# Reading an antibody interface on MsrB

Our target is the peptide methionine sulfoxide reductase MsrB: MSNEKESNDLTPEQRYVTQDHGTEPAYSGKYNDTKTEGSYNCVCCGVELFSSSSKFDSGTGWPSFWEPASDESVETQEDLTLGMKRIEVHCQNCQAHLGHVFPDGPQPTGLRYCINSVSLDLEPKNLEED

Our starting binder is an antibody Fv: VH: QVQLVETGGGLVQPGGSLRLSCEASEITLSRHNLTWVRQAPGKGLEWVSLIAVNGKTYLSDSLKGRFTVSRDNSKNTMNLEMNSLRAGDTAVYYCARMEYRDLHSTLVWGQGTTVTVSS VL: AIQLTQSPSSLSASVGDRVTITCQATHDVKSNLNWYQQKPGKAPKLLIYDISFLKTGVPSRFSGSGFGTTFTFTISSLQPEDIATYFCHQLYNARLIFGPGTKVEIK

Heavy-chain residues carry the prefix H:, light-chain residues L:, and target residues none. Numbering runs sequentially along each chain, without an antibody numbering scheme.

The site spans the loop from Thr23 to Ser28, a second loop from Ser58 to Trp62, and strands bearing Arg86, His100, Arg112 and Cys114. Every structure and outcome we discuss is computed, not measured. Each design is built on the current lead and compared with it.

## CDR-H2 and CDR-L1

We begin with H:Val53→Trp. The valine rests against Pro25, and its backbone hydrogen-bonds to Ser28. This design is predicted to bind far more weakly. Tryptophan reaches both residues, but hydrogen bonds disappear elsewhere, from H:Asn33 to Ser28 and from the H:Leu103 backbone to Thr23. The large ring probably disturbs the fit of neighbouring loops.

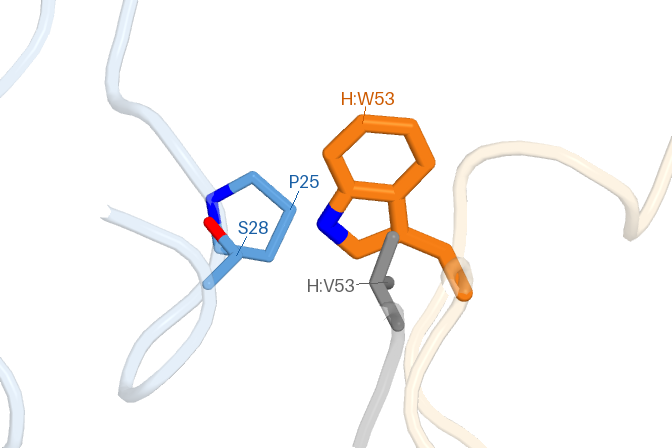
H:Val53→Trp beside Pro25 and Ser28, with the old side chain gray, the new one orange and target residues blue. In every panel, a dashed line is a polar contact in that particular model; the discussion ignores those that don't recur across predictions.

Next we pair H:Met98→Glu with L:Lys30→Pro. The methionine has no lasting contact. The lysine meets Thr60, hydrogen-bonds to the Asp104 backbone and lies near the positive Arg112. The pair outperforms in silico and becomes the current lead. Glutamate only grazes Ala26, while proline settles against Ser58, Thr60 and Arg112, and L:Asp28 no longer crowds the negative Asp104. Relief of charge repulsion is a plausible reason, though neither mutation is tested alone.

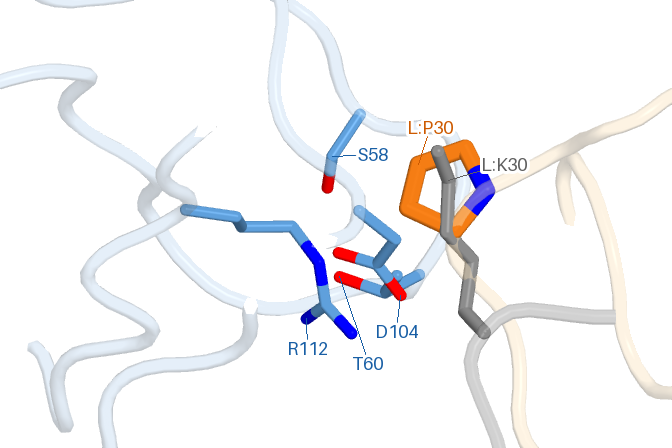
L:Lys30→Pro with Ser58, Thr60, Asp104 and Arg112.

## Around Arg86 and Gly59

Now take H:Val53→Asn, at the Pro25 contact, with H:Asp102→Tyr. The aspartate, in CDR-H3, touches His100, forms a salt bridge with Arg86 and bonds to Thr23 through its backbone. Together the mutations are predicted to weaken binding. Asparagine still meets Pro25, and tyrosine keeps everything but the salt bridge. The missing charge may be responsible, or the polar amide against a proline ring.

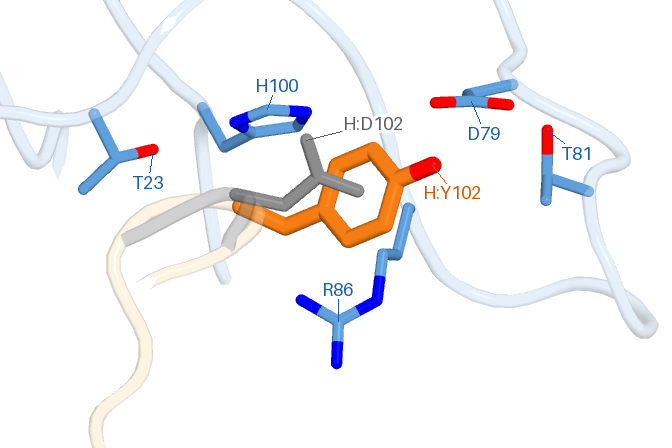
H:Asp102→Tyr with Thr23, Asp79, Arg86 and His100.

L:Ile51→Leu changes a residue with no regular target contact, while L:Tyr92→Ser removes a ring lying against Gly59. Predicted binding is about the same, so the lead stands. Leucine stays off the target and serine merely brushes Tyr27 and Gly59, suggesting that the ring contributes little.

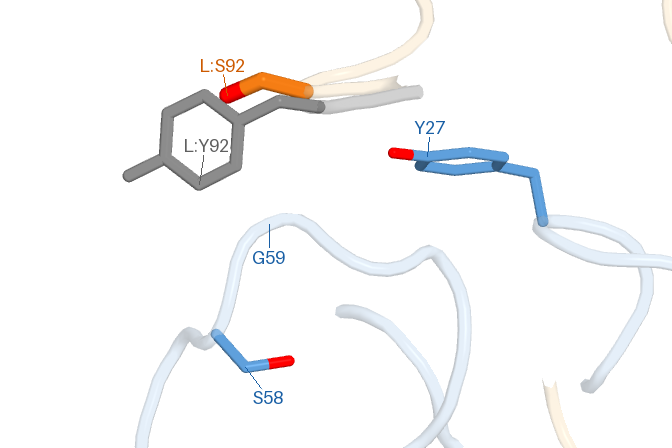
L:Tyr92→Ser near Tyr27, Ser58 and Gly59.

Consider L:Tyr92→Trp, at that same Gly59 contact, with L:Pro30→Val, where proline meets Ser58, Thr60 and Arg112. In silico, the design is level with the lead, which we keep. Tryptophan only skims the surface, and valine retains Thr60 and Arg112. A compact nonpolar substitute for proline seems acceptable.

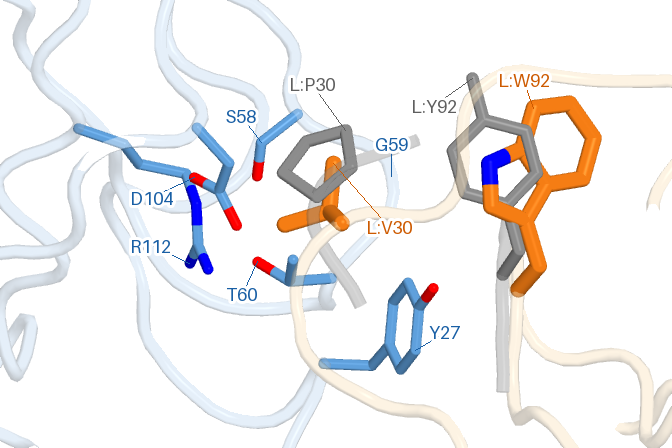
L:Pro30→Val and L:Tyr92→Trp with Tyr27, Gly59, Thr60 and Arg112.

Our next design combines H:Asp102→Ile, at the Arg86 salt bridge, with L:Pro30→Tyr, beside Thr60 and Arg112. It underperforms badly in silico. Isoleucine bonds to Arg86 through its backbone, but the salt bridge is gone, as are the backbone bonds from H:102 and H:103 to Thr23. Tyrosine leaves Thr60 and reaches Phe56 and Asp104, and L:Ser31 gains a hydrogen bond to Asp104. These additions apparently cannot make up for a loosened CDR-H3, although either mutation could be the cause.

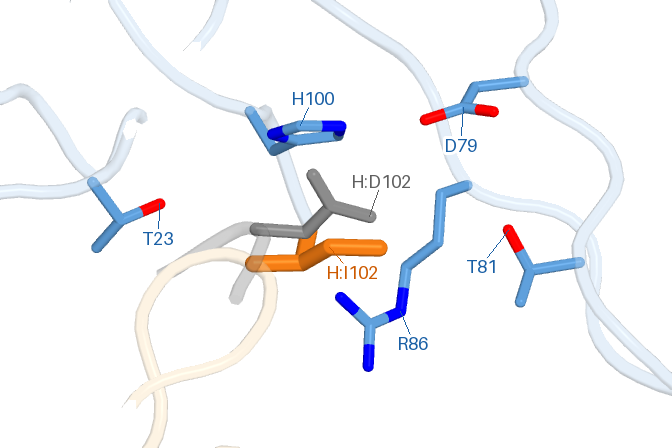
H:Asp102→Ile with Thr23, Arg86 and His100.

## CDR-H3 and its neighbours

H:Ser105→Tyr alters a residue in glancing contact with Trp62, and L:Pro30→Ser replaces the proline against Ser58, Thr60 and Arg112. The variant is predicted to bind much more weakly. It has no reliable modelled placement on the target, so contacts cannot tell us why, or which mutation matters.

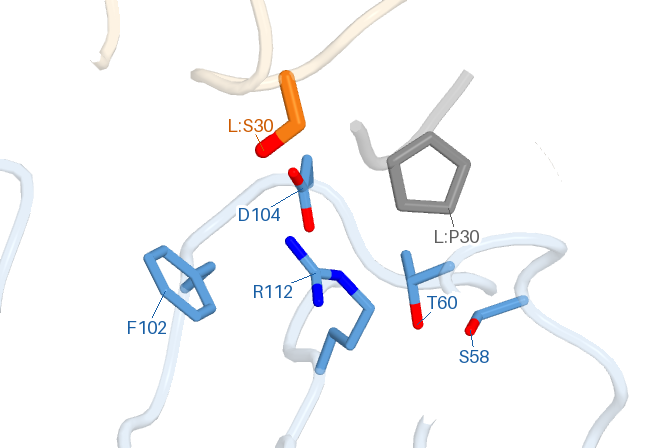
L:Pro30→Ser, overlaid on the earlier pose, with Ser58, Thr60 and Arg112.

Here is a single mutation, H:Leu103→Met. Leucine sits among Trp62, Gly99, His100 and Cys114, with its backbone bonded to Thr23. The change is predicted to strengthen binding, and we carry it forward. Methionine keeps those contacts and also presses against Thr23, Phe102, Ile115 and Asn116. Its longer, flexible chain probably fills this largely hydrophobic pocket more completely, which seems fitting for an enzyme that acts on oxidized methionine.

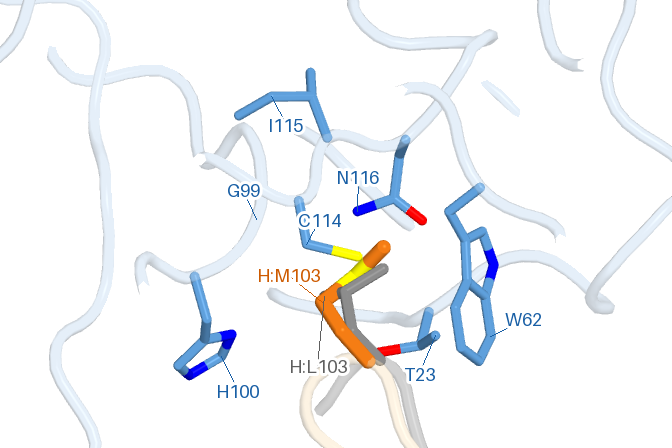
H:Leu103→Met among Trp62, Gly99, His100, Cys114, Ile115 and Asn116.

We turn to H:Arg31→Ile and H:Tyr100→Arg. The original arginine grazes Pro25, while the tyrosine covers Thr23, Pro25, Ala26 and Trp62. Computed binding hardly moves, and neither is adopted. Isoleucine remains peripheral. The new arginine gives up Ala26 and Trp62 but meets Glu24 and hydrogen-bonds to the Thr23 backbone. CDR-H2 trades a bond to Tyr27 for bonds to Ser28, and L:Asp50 pairs with Arg86. Gains and losses may simply balance.

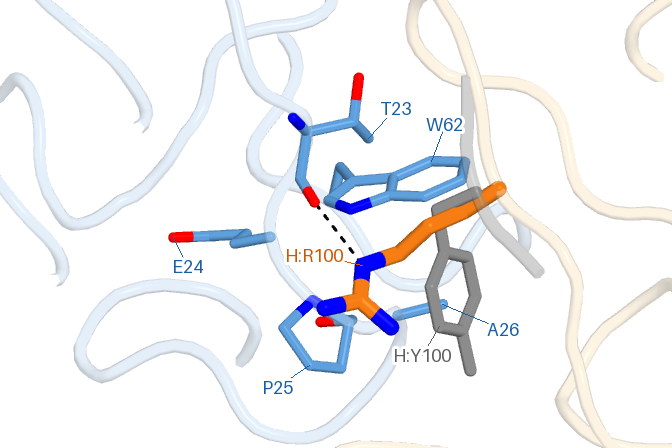
H:Tyr100→Arg with Thr23, Glu24, Pro25, Ala26 and Trp62.

H:Asn54→Asp changes a hydrogen-bond partner of the Tyr27 backbone, and L:Ser31→Thr changes a light contact with Asp104. The prediction shows no real difference, leaving the lead in place. Aspartate, which lacks the amide donor, loses the bond, and threonine brushes Gly59 and Thr60. That hydrogen bond appears dispensable.

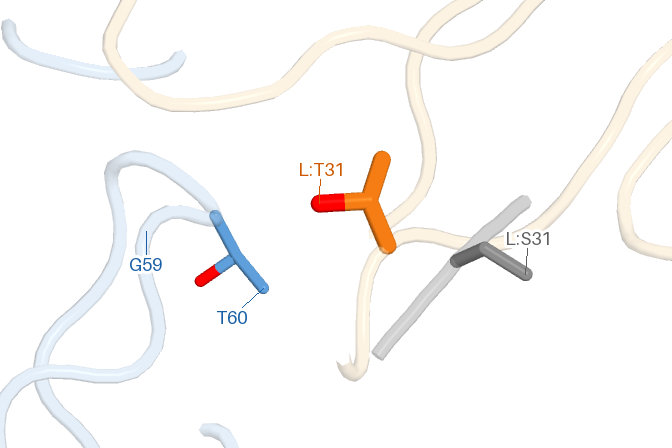
L:Ser31→Thr near Gly59 and Thr60.

With H:Met103→Arg we return to the pocket lined by Trp62, Phe102 and Cys114. This mutation is predicted to weaken binding severely. No trustworthy bound arrangement emerges, but a likely reason is the cost of burying a positive charge among mostly nonpolar groups.

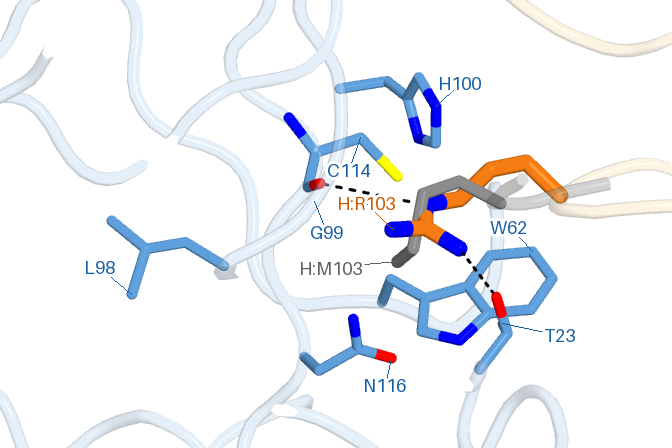
H:Met103→Arg with Trp62, Gly99, His100 and Cys114.

Then come H:Ser105→Arg and L:Ser52→Ile. The first serine grazes Trp62, the second Leu82 and Met84. The design ties with the lead in silico and is set aside. Arginine lies along Ala26, Tyr27 and Trp62 and hydrogen-bonds to the Thr60 backbone, while isoleucine just reaches Met84. So H:105 can hold a long side chain, but the added contacts leave the tie unexplained.

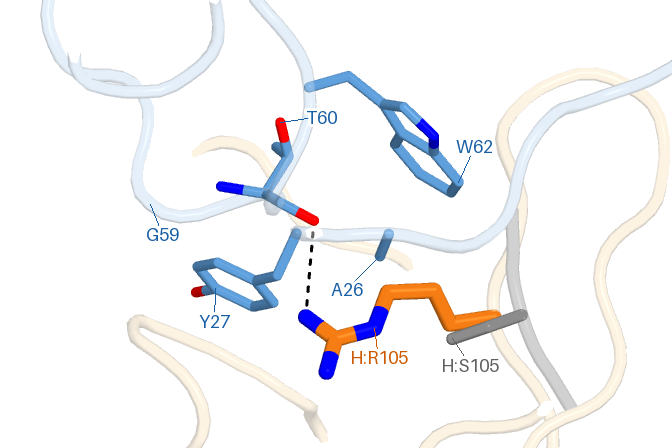
H:Ser105→Arg with Ala26, Tyr27, Thr60 and Trp62.

H:Tyr100→Asp replaces the ring spanning Thr23, Pro25, Ala26 and Trp62. Its companion, L:Ala94→Pro, changes a residue that touches Tyr27 and bonds to it through the backbone. This pair is predicted to bind far more weakly. Proline has no backbone NH, and that bond vanishes. Aspartate bonds to the Ala26 backbone but leaves Thr23. H:Met103 loses its bond to Thr23 and H:Asn54 its bond to Tyr27, though H:His104 gains one to Arg86. Both mutations plausibly loosen the hold on this target loop.

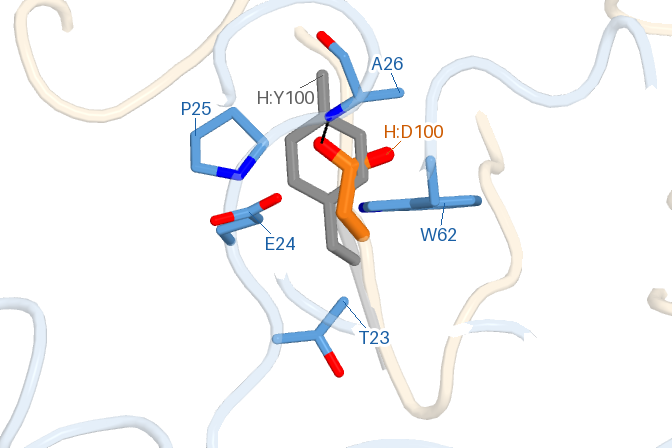
H:Tyr100→Asp with Thr23, Pro25, Ala26 and Trp62.

## The light-chain flank and the loop contacts

Now we try L:Tyr49→Trp with L:Leu91→Phe. The tyrosine, a framework residue, has only a faint contact with Arg86, as does the leucine with Tyr27. The design is predicted to bind more tightly and becomes the current lead. Tryptophan rests against Leu82, while phenylalanine makes no persistent target contact. Covering that hydrophobic leucine may be the gain, though phenylalanine could help by supporting the antibody's own loops.

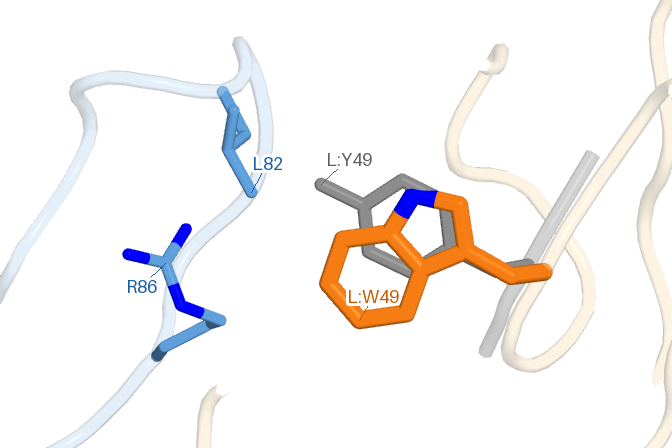
L:Tyr49→Trp with Leu82 and Arg86.

H:Met103→Ala shortens the side chain that reaches from Thr23 and Trp62 to Ile115 and Asn116. In silico, it underperforms by a wide margin. Alanine touches only Phe102 and Cys114, and the backbone bond to Thr23 is lost. Leaving the pocket mostly empty is the likely cost.

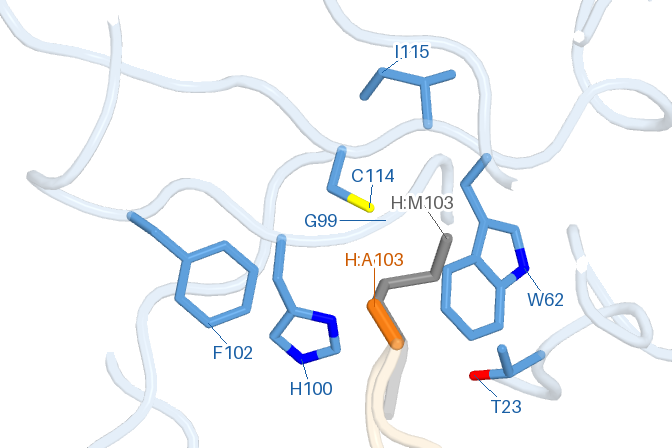
H:Met103→Ala with Thr23, Trp62, Phe102 and Cys114.

We also examine H:Val53→Leu, against Pro25, with L:Pro30→Phe, against Ser58, Thr60 and Arg112. Binding is predicted to be weaker. Leucine extends to Ser28. Phenylalanine leaves Thr60 for Phe56, Asp104 and Gly105 and bonds to Arg112 through its backbone. L:Ser31 loses a backbone bond to Asp104, while H:Asp102 gains a bond to His100. Extra bulk at either position may shift the fit.

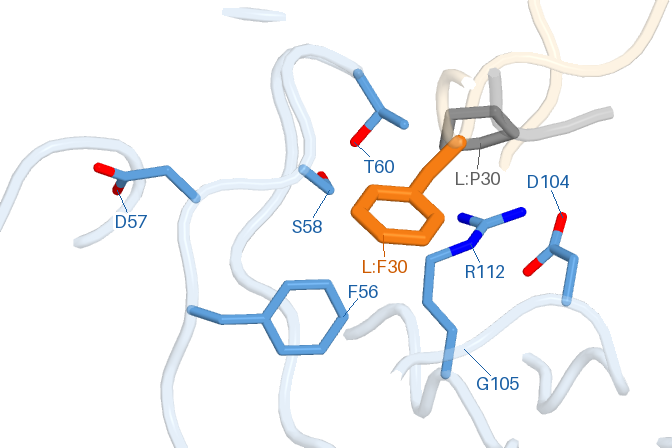
L:Pro30→Phe with Phe56, Ser58, Thr60, Asp104 and Arg112.

## What MsrB asks of a binder

The best design carries H:Met98→Glu, H:Leu103→Met, L:Lys30→Pro, L:Tyr49→Trp and L:Leu91→Phe. Its modelled interface is confident, and it is predicted to bind far more tightly than the starting antibody.

Its sequence is: VH: QVQLVETGGGLVQPGGSLRLSCEASEITLSRHNLTWVRQAPGKGLEWVSLIAVNGKTYLSDSLKGRFTVSRDNSKNTMNLEMNSLRAGDTAVYYCAREEYRDMHSTLVWGQGTTVTVSS VL: AIQLTQSPSSLSASVGDRVTITCQATHDVPSNLNWYQQKPGKAPKLLIWDISFLKTGVPSRFSGSGFGTTFTFTISSLQPEDIATYFCHQFYNARLIFGPGTKVEIK

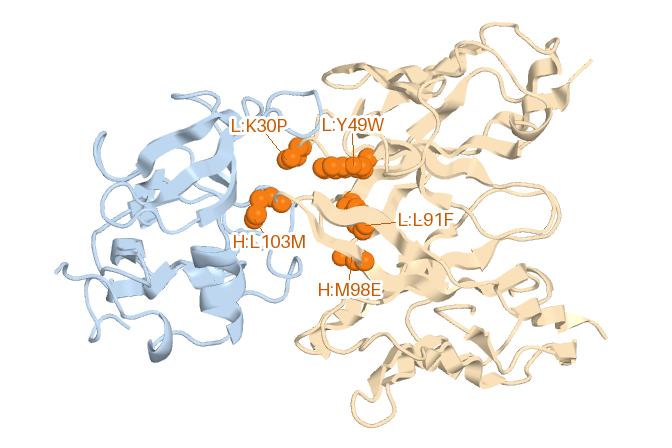
The whole complex, with the target pale blue, the binder pale orange and side chains that differ from the start as orange spheres.

Above all, the predictions favor a long, flexible, uncharged side chain at H:103, filling the pocket by Trp62 and Cys114. Methionine outperforms leucine there in silico, and arginine and alanine are to be avoided. They also favor valine at H:53 against Pro25, where tryptophan is especially costly.

The remaining preferences come from paired mutations and are less certain. The predictions favor aspartate at H:102 facing Arg86, a compact nonpolar residue at L:30 beside Arg112, and tryptophan at L:49 over Leu82, accompanied by phenylalanine at L:91. At H:100, tyrosine or arginine can cover the Thr23 loop, whereas H:54 and L:92 seem forgiving.

Be wary of aromatic rings at L:30, aspartate at H:100 and proline at L:94. Preserve the backbone hydrogen bonds from CDR-H3 to Thr23 and from CDR-L3 to Tyr27, since new contacts elsewhere do not reliably strengthen predicted binding.